# Designing an antibody Fv against pullulanase

The target is pullulanase from Bacillales, possibly a single domain of it: MIKITEFTVEKINDPFGILTGDRYEYMLELDVPEDDELYTETGVSVKVIFRVEDGNRGIVKYDLMDKATSQPMDFELEDDEYAAIESFCLSNLPEEA

The starting binder, numbered sequentially along its heavy (H:) and light (L:) chains: VH: QVQLQQPGAELVKPGASVKLSCKASGYTSTLAAFHWVKQRPGRGLEWIGRINLNNGNTAYNEKFKSKATLTVDKPSSTAYMALSSLTSADSAVYYCAREDMPGFNGIEYWGQGTTLTVSS VL: QAVVTQESALTTSPGETVTLTCRSSTGAVTKYHFANWVQEKPDHLFTGLIGGFGNRIPGVPARFSGSLIGDKAALTITGGQTEDEAIYFCALRYDTVWVFGGGTKLTVL

Structure prediction before any mutation:
Amino acid sequence: MIKITEFTVEKINDPFGILTGDRYEYMLELDVPEDDELYTETGVSVKVIFRVEDGNRGIVKYDLMDKATSQPMDFELEDDEYAAIESFCLSNLPEEA
Amino acid sequence: QVQLQQPGAELVKPGASVKLSCKASGYTSTLAAFHWVKQRPGRGLEWIGRINLNNGNTAYNEKFKSKATLTVDKPSSTAYMALSSLTSADSAVYYCAREDMPGFNGIEYWGQGTTLTVSS
Amino acid sequence: QAVVTQESALTTSPGETVTLTCRSSTGAVTKYHFANWVQEKPDHLFTGLIGGFGNRIPGVPARFSGSLIGDKAALTITGGQTEDEAIYFCALRYDTVWVFGGGTKLTVL
């Protein structure tokens, strides 16, 4: 199973009111086992756009990237990995000021 | 290797408040969360709530929202639970537990519990 | 309000395989309920066994495994030992809150 070792989260500004609900950008750093197909020597980052809307919360979009180069990786998260990342994002939203 | 230290017992009077502590040691991550659980004889386990060490984000069992307040002190890796307006129904053993595995969302490591007695 | 249901008691023998189950009142238990399993031994000694996705907590013997079987979460003890006599609780997560089952008392004879 993958591990999240570090993260940042930032609420996405929507000054023109185009989006419904709130959006958050997560940058996740992953520690991936060497026998996993996602493994790289330099590490993996995941950028997640997470939506919070009344009755509708979840991942809108994610991008897998090589941590060192920021180059996109042409892989998809497995179902358990996706569920784990979605759960992490739900559990770590910033408190409203 | 994660260890959670809780006081063994607290004795308080009805109507008072108490603040229970849970100090973690042996951890290497700031992503941890602390869970609080109530156990009364014959009543099983009741989950009270969770607080994240890194940002103070909380979730509560609705039953306990007016009773319990969770806080953390990040530098000391200590979680606190304040219980207010105490009655005899609040007499129980209170456990803290820690979730240390990012992406797992589990209640992994348990303290020994604090026995709270509310008595006139 | 979700209710989490476990067998009240089960009996097994040393060397046997036993499976404890955990049912949700809301429907099938899925990976999104993040089923956890916790062992209580005498004098209120609680030890986490299985975290979400069936992950065994470090230091837990390999004979303990967690899975989803049909509509339920399951804890399987393969080749049970006398020291496994304990009360076993499951916990399921609903959105951001957790609900414990009533616990299963496992007797090893």

Every structure and binding effect described here is a computed prediction, not a measurement.

## Round 1

The starting design has no reliable pose, so its contacts are unknown. Do tyrosine in place of H:Leu31 and asparagine in place of L:Tyr32 strengthen its hold on the target?

Prediction: No, binding gets weaker. The variant cannot be placed reliably either, so no contacts explain why. The starting design remains the reference.

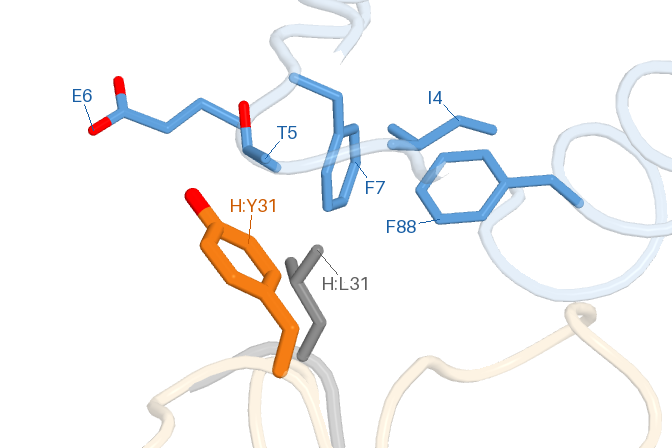
Tyrosine (orange) in place of H:Leu31 (gray), with target residues Ile4 to Phe7 and Phe88 (blue). Only one of the repeated predictions is pictured each time, with dashes for its possible hydrogen bonds; some don't hold up in repeat predictions, and the text doesn't count them.

## Round 2

Does valine in place of L:Thr96, a CDR-L3 residue whose contacts are likewise unknown, disrupt association with the target?

Prediction: No, association is promoted. A credible pose emerges, with the valine against the target's Leu90. Exchanging a hydroxyl for a methyl probably suits that nonpolar helix residue. This variant becomes the reference.

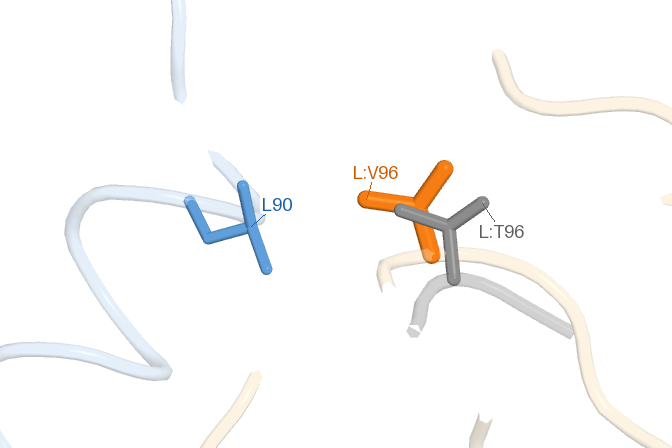
Valine in place of L:Thr96, with the target's Leu90.

## Round 3

In CDR-H2, H:Asn57 hydrogen-bonds to the target's backbone at Leu93. What's the binding outcome of threonine in its place?

Prediction: No meaningful shift. Threonine, also small and polar, makes the same bond, which may be why. The reference keeps asparagine.

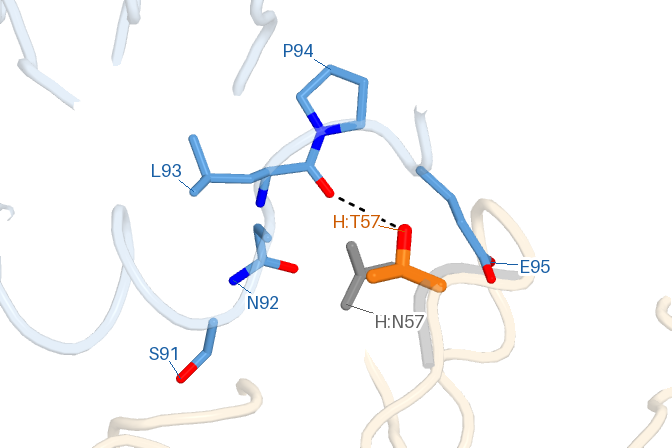
Threonine in place of H:Asn57, with target residues Ser91 to Glu95.

## Round 4

In CDR-H1, H:Leu31 rests on the target's strand residues Ile4, Thr5 and Phe7. How should a variant with arginine in its place rank against the reference?

Prediction: Far below the reference, with no dependable pose. A long, charged side chain probably fits poorly on this largely nonpolar patch. Leucine stays.

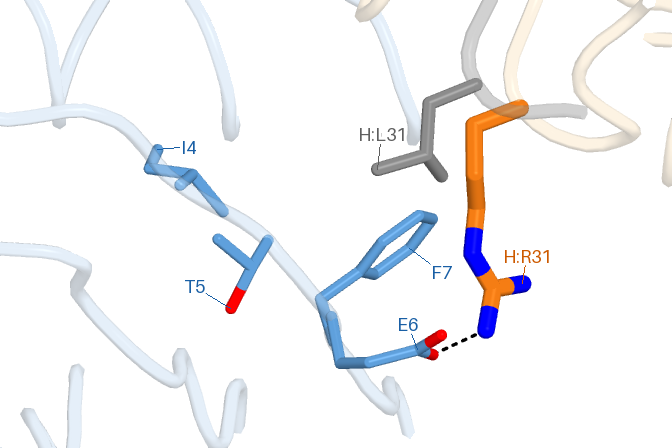
Arginine in place of H:Leu31, with target residues Ile4 to Phe7.

## Round 5

What does lysine in place of H:Leu31, which touches the target's Ile4, Thr5 and Phe7, do to affinity?

Prediction: Lowers it, and leaves the binder's position uncertain. The likely cost is again a charge where leucine offers a hydrophobic surface. The reference is unchanged.

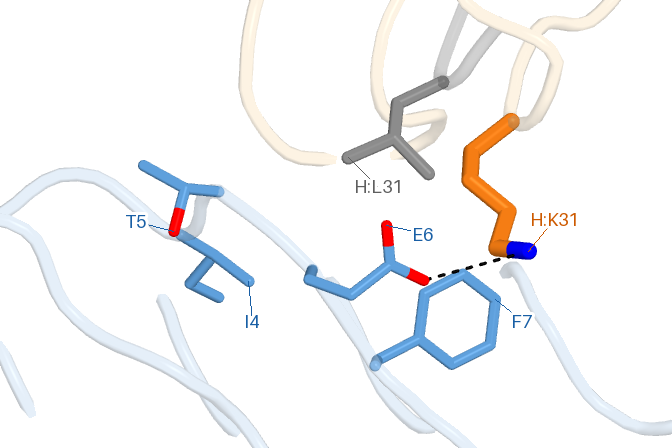
Lysine in place of H:Leu31, with target residues Ile4 to Phe7.

## Round 6

Assume tyrosine in place of H:Leu31, on that same strand patch, and histidine in place of L:Arg93, which hydrogen-bonds from CDR-L3 to the target's Ser87 and Ser91. Is binding predicted to drop?

Prediction: Yes, sharply, and no clear pose remains. Tyrosine may be too bulky and histidine too short to reach the serines, but their effects cannot be separated. Neither is kept.

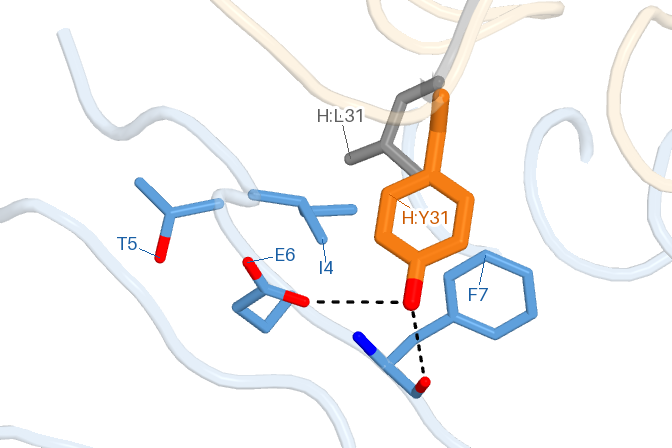
Tyrosine in place of H:Leu31, with target residues Ile4 to Phe7.

## Round 7

H:Asn54 in CDR-H2 only grazes the target's Phe7 and Asn92, while the backbone of H:Gly103 in CDR-H3 hydrogen-bonds to the target's Ser87. Do arginine in place of H:Asn54 and valine in place of H:Gly103 strengthen the binder's hold?

Prediction: Yes, binding strengthens. The arginine forms a salt bridge with the target's Glu6, lies against Phe7 and hydrogen-bonds to its backbone. The valine meets the target's Ile4, and H:Asn105 now bonds to Ser87. Meanwhile H:Thr58 loses a backbone bond to the target's Glu95, and H:Phe104 leaves Ala84. Charge pairing and nonpolar contact along the strand plausibly outweigh those losses, though neither mutation can be credited alone. Both enter the reference.

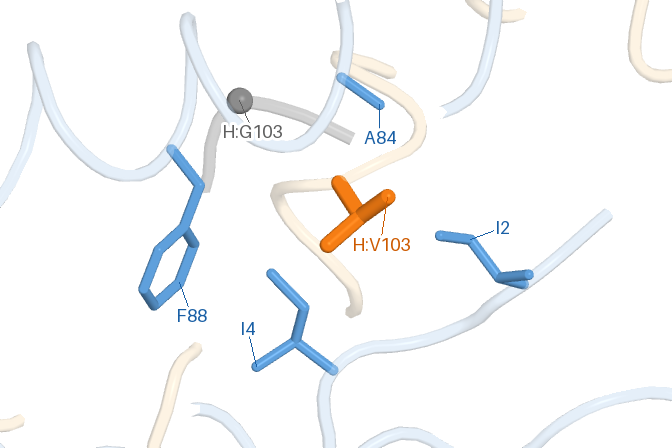
Valine in place of H:Gly103, with the target's Ile2, Ile4, Ala84 and Phe88, the old binder overlaid on the new pose.

## Round 8

In CDR-H3, H:Phe104 leans on the target's Met1. Does tyrosine in its place disrupt association?

Prediction: No, association is essentially unaffected. The ring still touches Met1, and a hydrogen bond forms to the target's backbone at Ile2. That bond may only repay the cost of taking polar groups out of water. Phenylalanine stays.

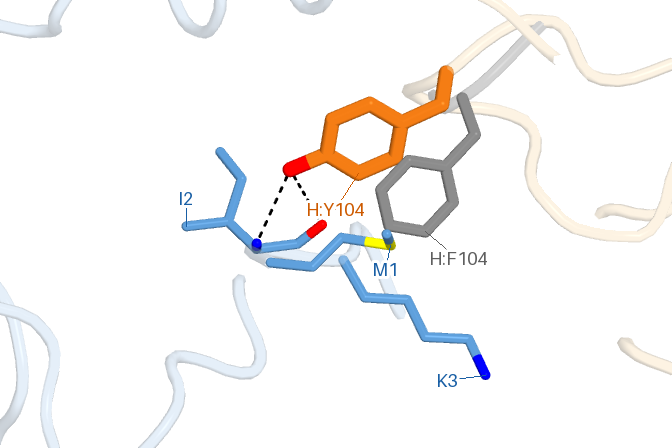
Tyrosine in place of H:Phe104, with the target's Met1, Ile2 and Lys3.

## Round 9

What's the binding outcome of glutamine in place of H:Asn57, which bonds to the backbone of the target's Leu93?

Prediction: A reduction. Glutamine retains the bond and also presses against Leu93, so the contacts do not explain the loss. Since threonine is tolerated, the site may prefer a short side chain. Asparagine is retained.

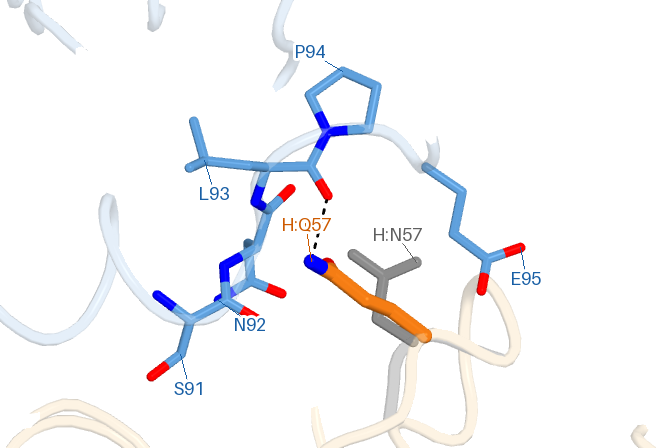
Glutamine in place of H:Asn57, with target residues Ser91 to Glu95.

## Round 10

L:Phe34 in CDR-L1 covers the target's Ala83 and Ser87, and L:Phe53 in CDR-L2 covers its Met1, Asp80, Ala83 and Ala84. How should a variant with methionine in place of L:Phe34 and tyrosine in place of L:Phe53 rank?

Prediction: Far below the reference, without a trustworthy pose. The helix's small side chains may favor flat, nonpolar rings, though either mutation or both could be responsible. Both are discarded.

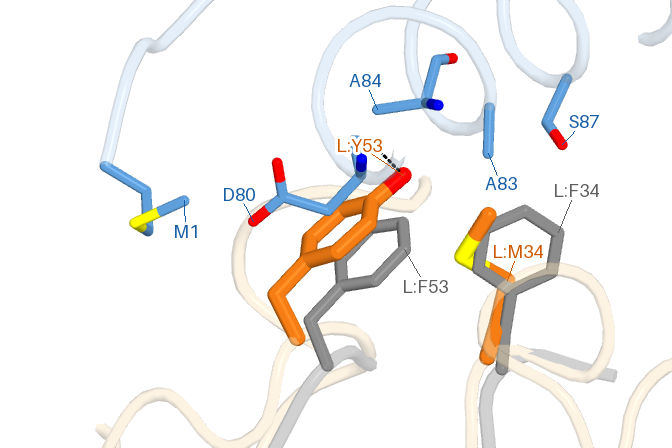
Methionine in place of L:Phe34 and tyrosine in place of L:Phe53, with the target's Met1, Asp80, Ala83, Ala84 and Ser87.

## Round 11

H:Leu31 now touches the target's Phe88 as well as Ile4, Thr5 and Phe7. What does isoleucine in its place do to affinity?

Prediction: Lowers it greatly, and the binder can no longer be placed with confidence. Isoleucine is similarly hydrophobic but branches closer to the backbone, which suggests that shape matters here too. Leucine stays.

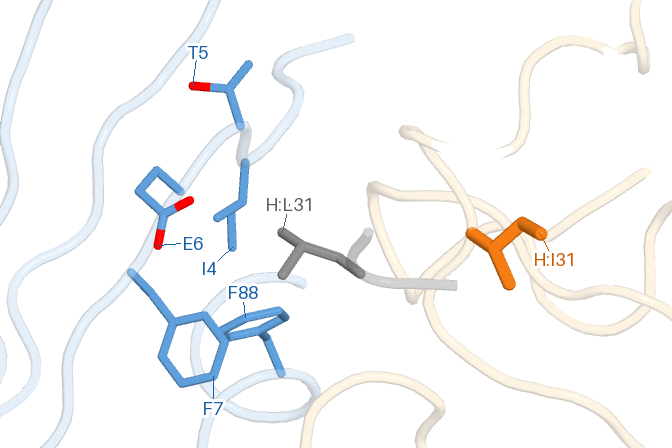
Isoleucine in place of H:Leu31, overlaid on the earlier design's pose, with target residues Ile4 to Phe7 and Phe88.

## Round 12

Assume glycine in place of H:Phe104, whose ring contacts the target's Met1. Is binding predicted to drop?

Prediction: Yes, it drops. Glycine makes no lasting contact with the target. As tyrosine is tolerated, losing the ring is the likely cause, perhaps along with a looser loop. The reference stands.

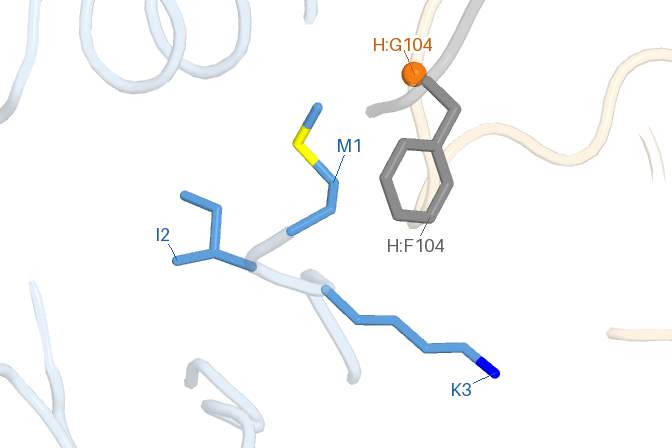
Glycine in place of H:Phe104, with the target's Met1, Ile2 and Lys3.

## Round 13

In CDR-H3, H:Pro102 sits against the target's Phe88. Does alanine in its place strengthen the binder's hold?

Prediction: Yes, it strengthens binding. Alanine touches the target's Lys3 and forms a backbone-to-backbone hydrogen bond with Ile4. Unlike proline it has a backbone NH, which may let the loop pair with the strand.

Elsewhere, H:Asn55 gains bonds to the target's backbone at Asn92 and Leu93, and H:Met101 reaches Phe88. H:Leu31 loses touch with the target's Thr5, while H:Asn105 and L:Arg93 give up bonds to its Ser87 and Ser91, respectively. The mutation is carried forward.

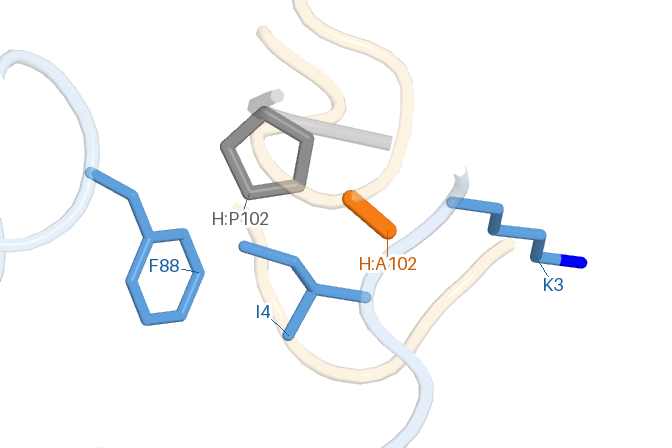
Alanine in place of H:Pro102, with the target's Lys3, Ile4 and Phe88.

## Round 14

Does serine in place of H:Leu31, which lies against the target's Ile4, Phe7 and Phe88, disrupt association?

Prediction: Yes, severely, leaving no reliable pose. Serine is probably too small and polar to fill leucine's space among these hydrophobic residues. The mutation is dropped.

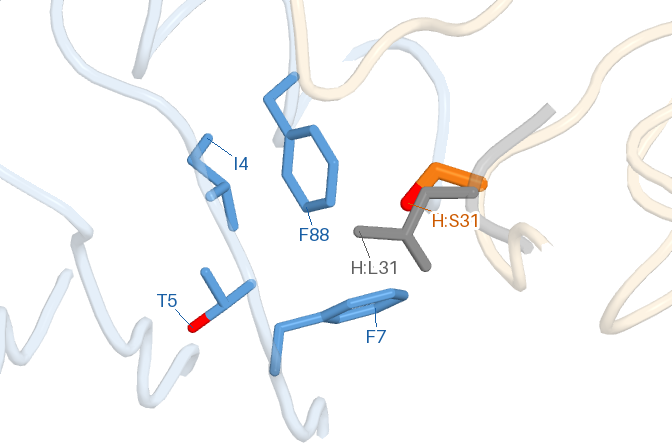
Serine in place of H:Leu31, with the target's Ile4, Thr5, Phe7 and Phe88.

## Round 15

H:Met101 in CDR-H3 touches the target's Phe88 and Asn92, while L:Ala35 in CDR-L1 has no consistent target contact. What's the binding outcome of phenylalanine in place of H:Met101 and valine in place of L:Ala35?

Prediction: An improvement. The phenylalanine settles on the target's Phe88 and Ser91, and the valine makes no regular contact. H:Asn55 loses its bond to the target's Asn92, and H:Phe104 loses a contact with Phe88. Aromatic packing may help, but an indirect effect of the valine cannot be excluded. Both are kept.

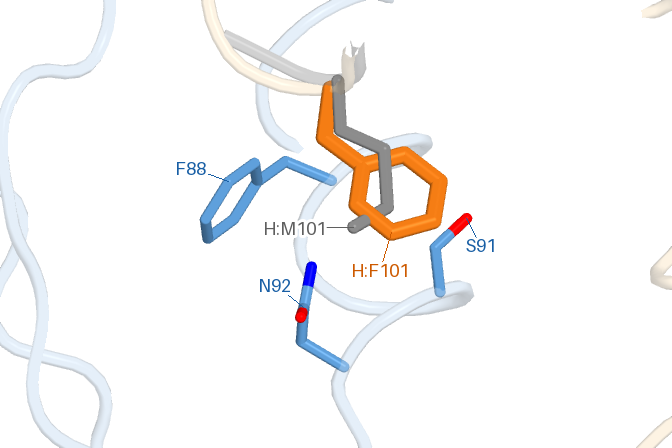
Phenylalanine in place of H:Met101, with the target's Phe88, Ser91 and Asn92.

## Which design ranks best?

The best design combines the mutations of rounds 2, 7, 13 and 15: VH: QVQLQQPGAELVKPGASVKLSCKASGYTSTLAAFHWVKQRPGRGLEWIGRINLRNGNTAYNEKFKSKATLTVDKPSSTAYMALSSLTSADSAVYYCAREDFAVFNGIEYWGQGTTLTVSS VL: QAVVTQESALTTSPGETVTLTCRSSTGAVTKYHFVNWVQEKPDHLFTGLIGGFGNRIPGVPARFSGSLIGDKAALTITGGQTEDEAIYFCALRYDVVWVFGGGTKLTVL

It carries H:Arg54, H:Phe101, H:Ala102, H:Val103, L:Val35 and L:Val96. It is predicted to bind far better than the start, with moderate confidence in the modelled interface.

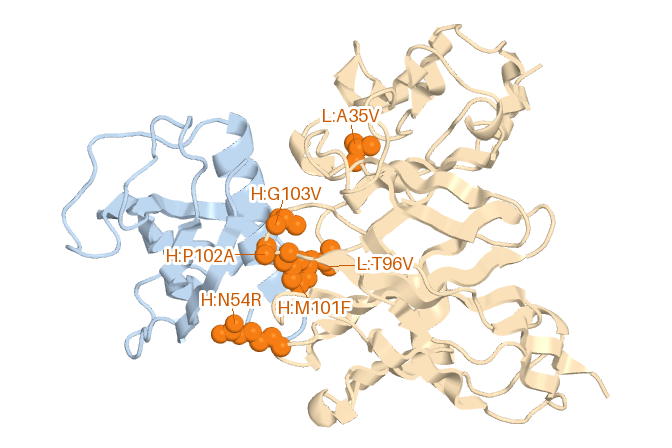
The final complex, with the target pale blue, the binder pale orange and side chains that differ from the start as orange spheres.

## What does this target want from a binder?

Along the target's Lys3 to Phe7 strand, the predictions favor leucine at H:31 and alanine at H:102, whose backbone pairs with Ile4. They also favor arginine at H:54, facing Glu6, together with valine at H:103. An aromatic ring suits H:104.

On the target's helix, they favor valine at L:96 and, on evidence from paired mutations only, phenylalanines at H:101, L:34 and L:53 and arginine at L:93. A short polar side chain at H:57 suits the backbone of the loop that follows. The final model also shows hydrogen bonds from H:Asn52 and H:Asn55, and salt bridges from L:Lys31 and L:Asp95 to the target's Asp80 and Arg57, though no round tests these positions.

The predictions argue against replacing H:Leu31, even with isoleucine, and against proline at H:102, glycine at H:104, glutamine at H:57, and methionine at L:34 combined with tyrosine at L:53. An added contact or hydrogen bond does not by itself guarantee better predicted binding.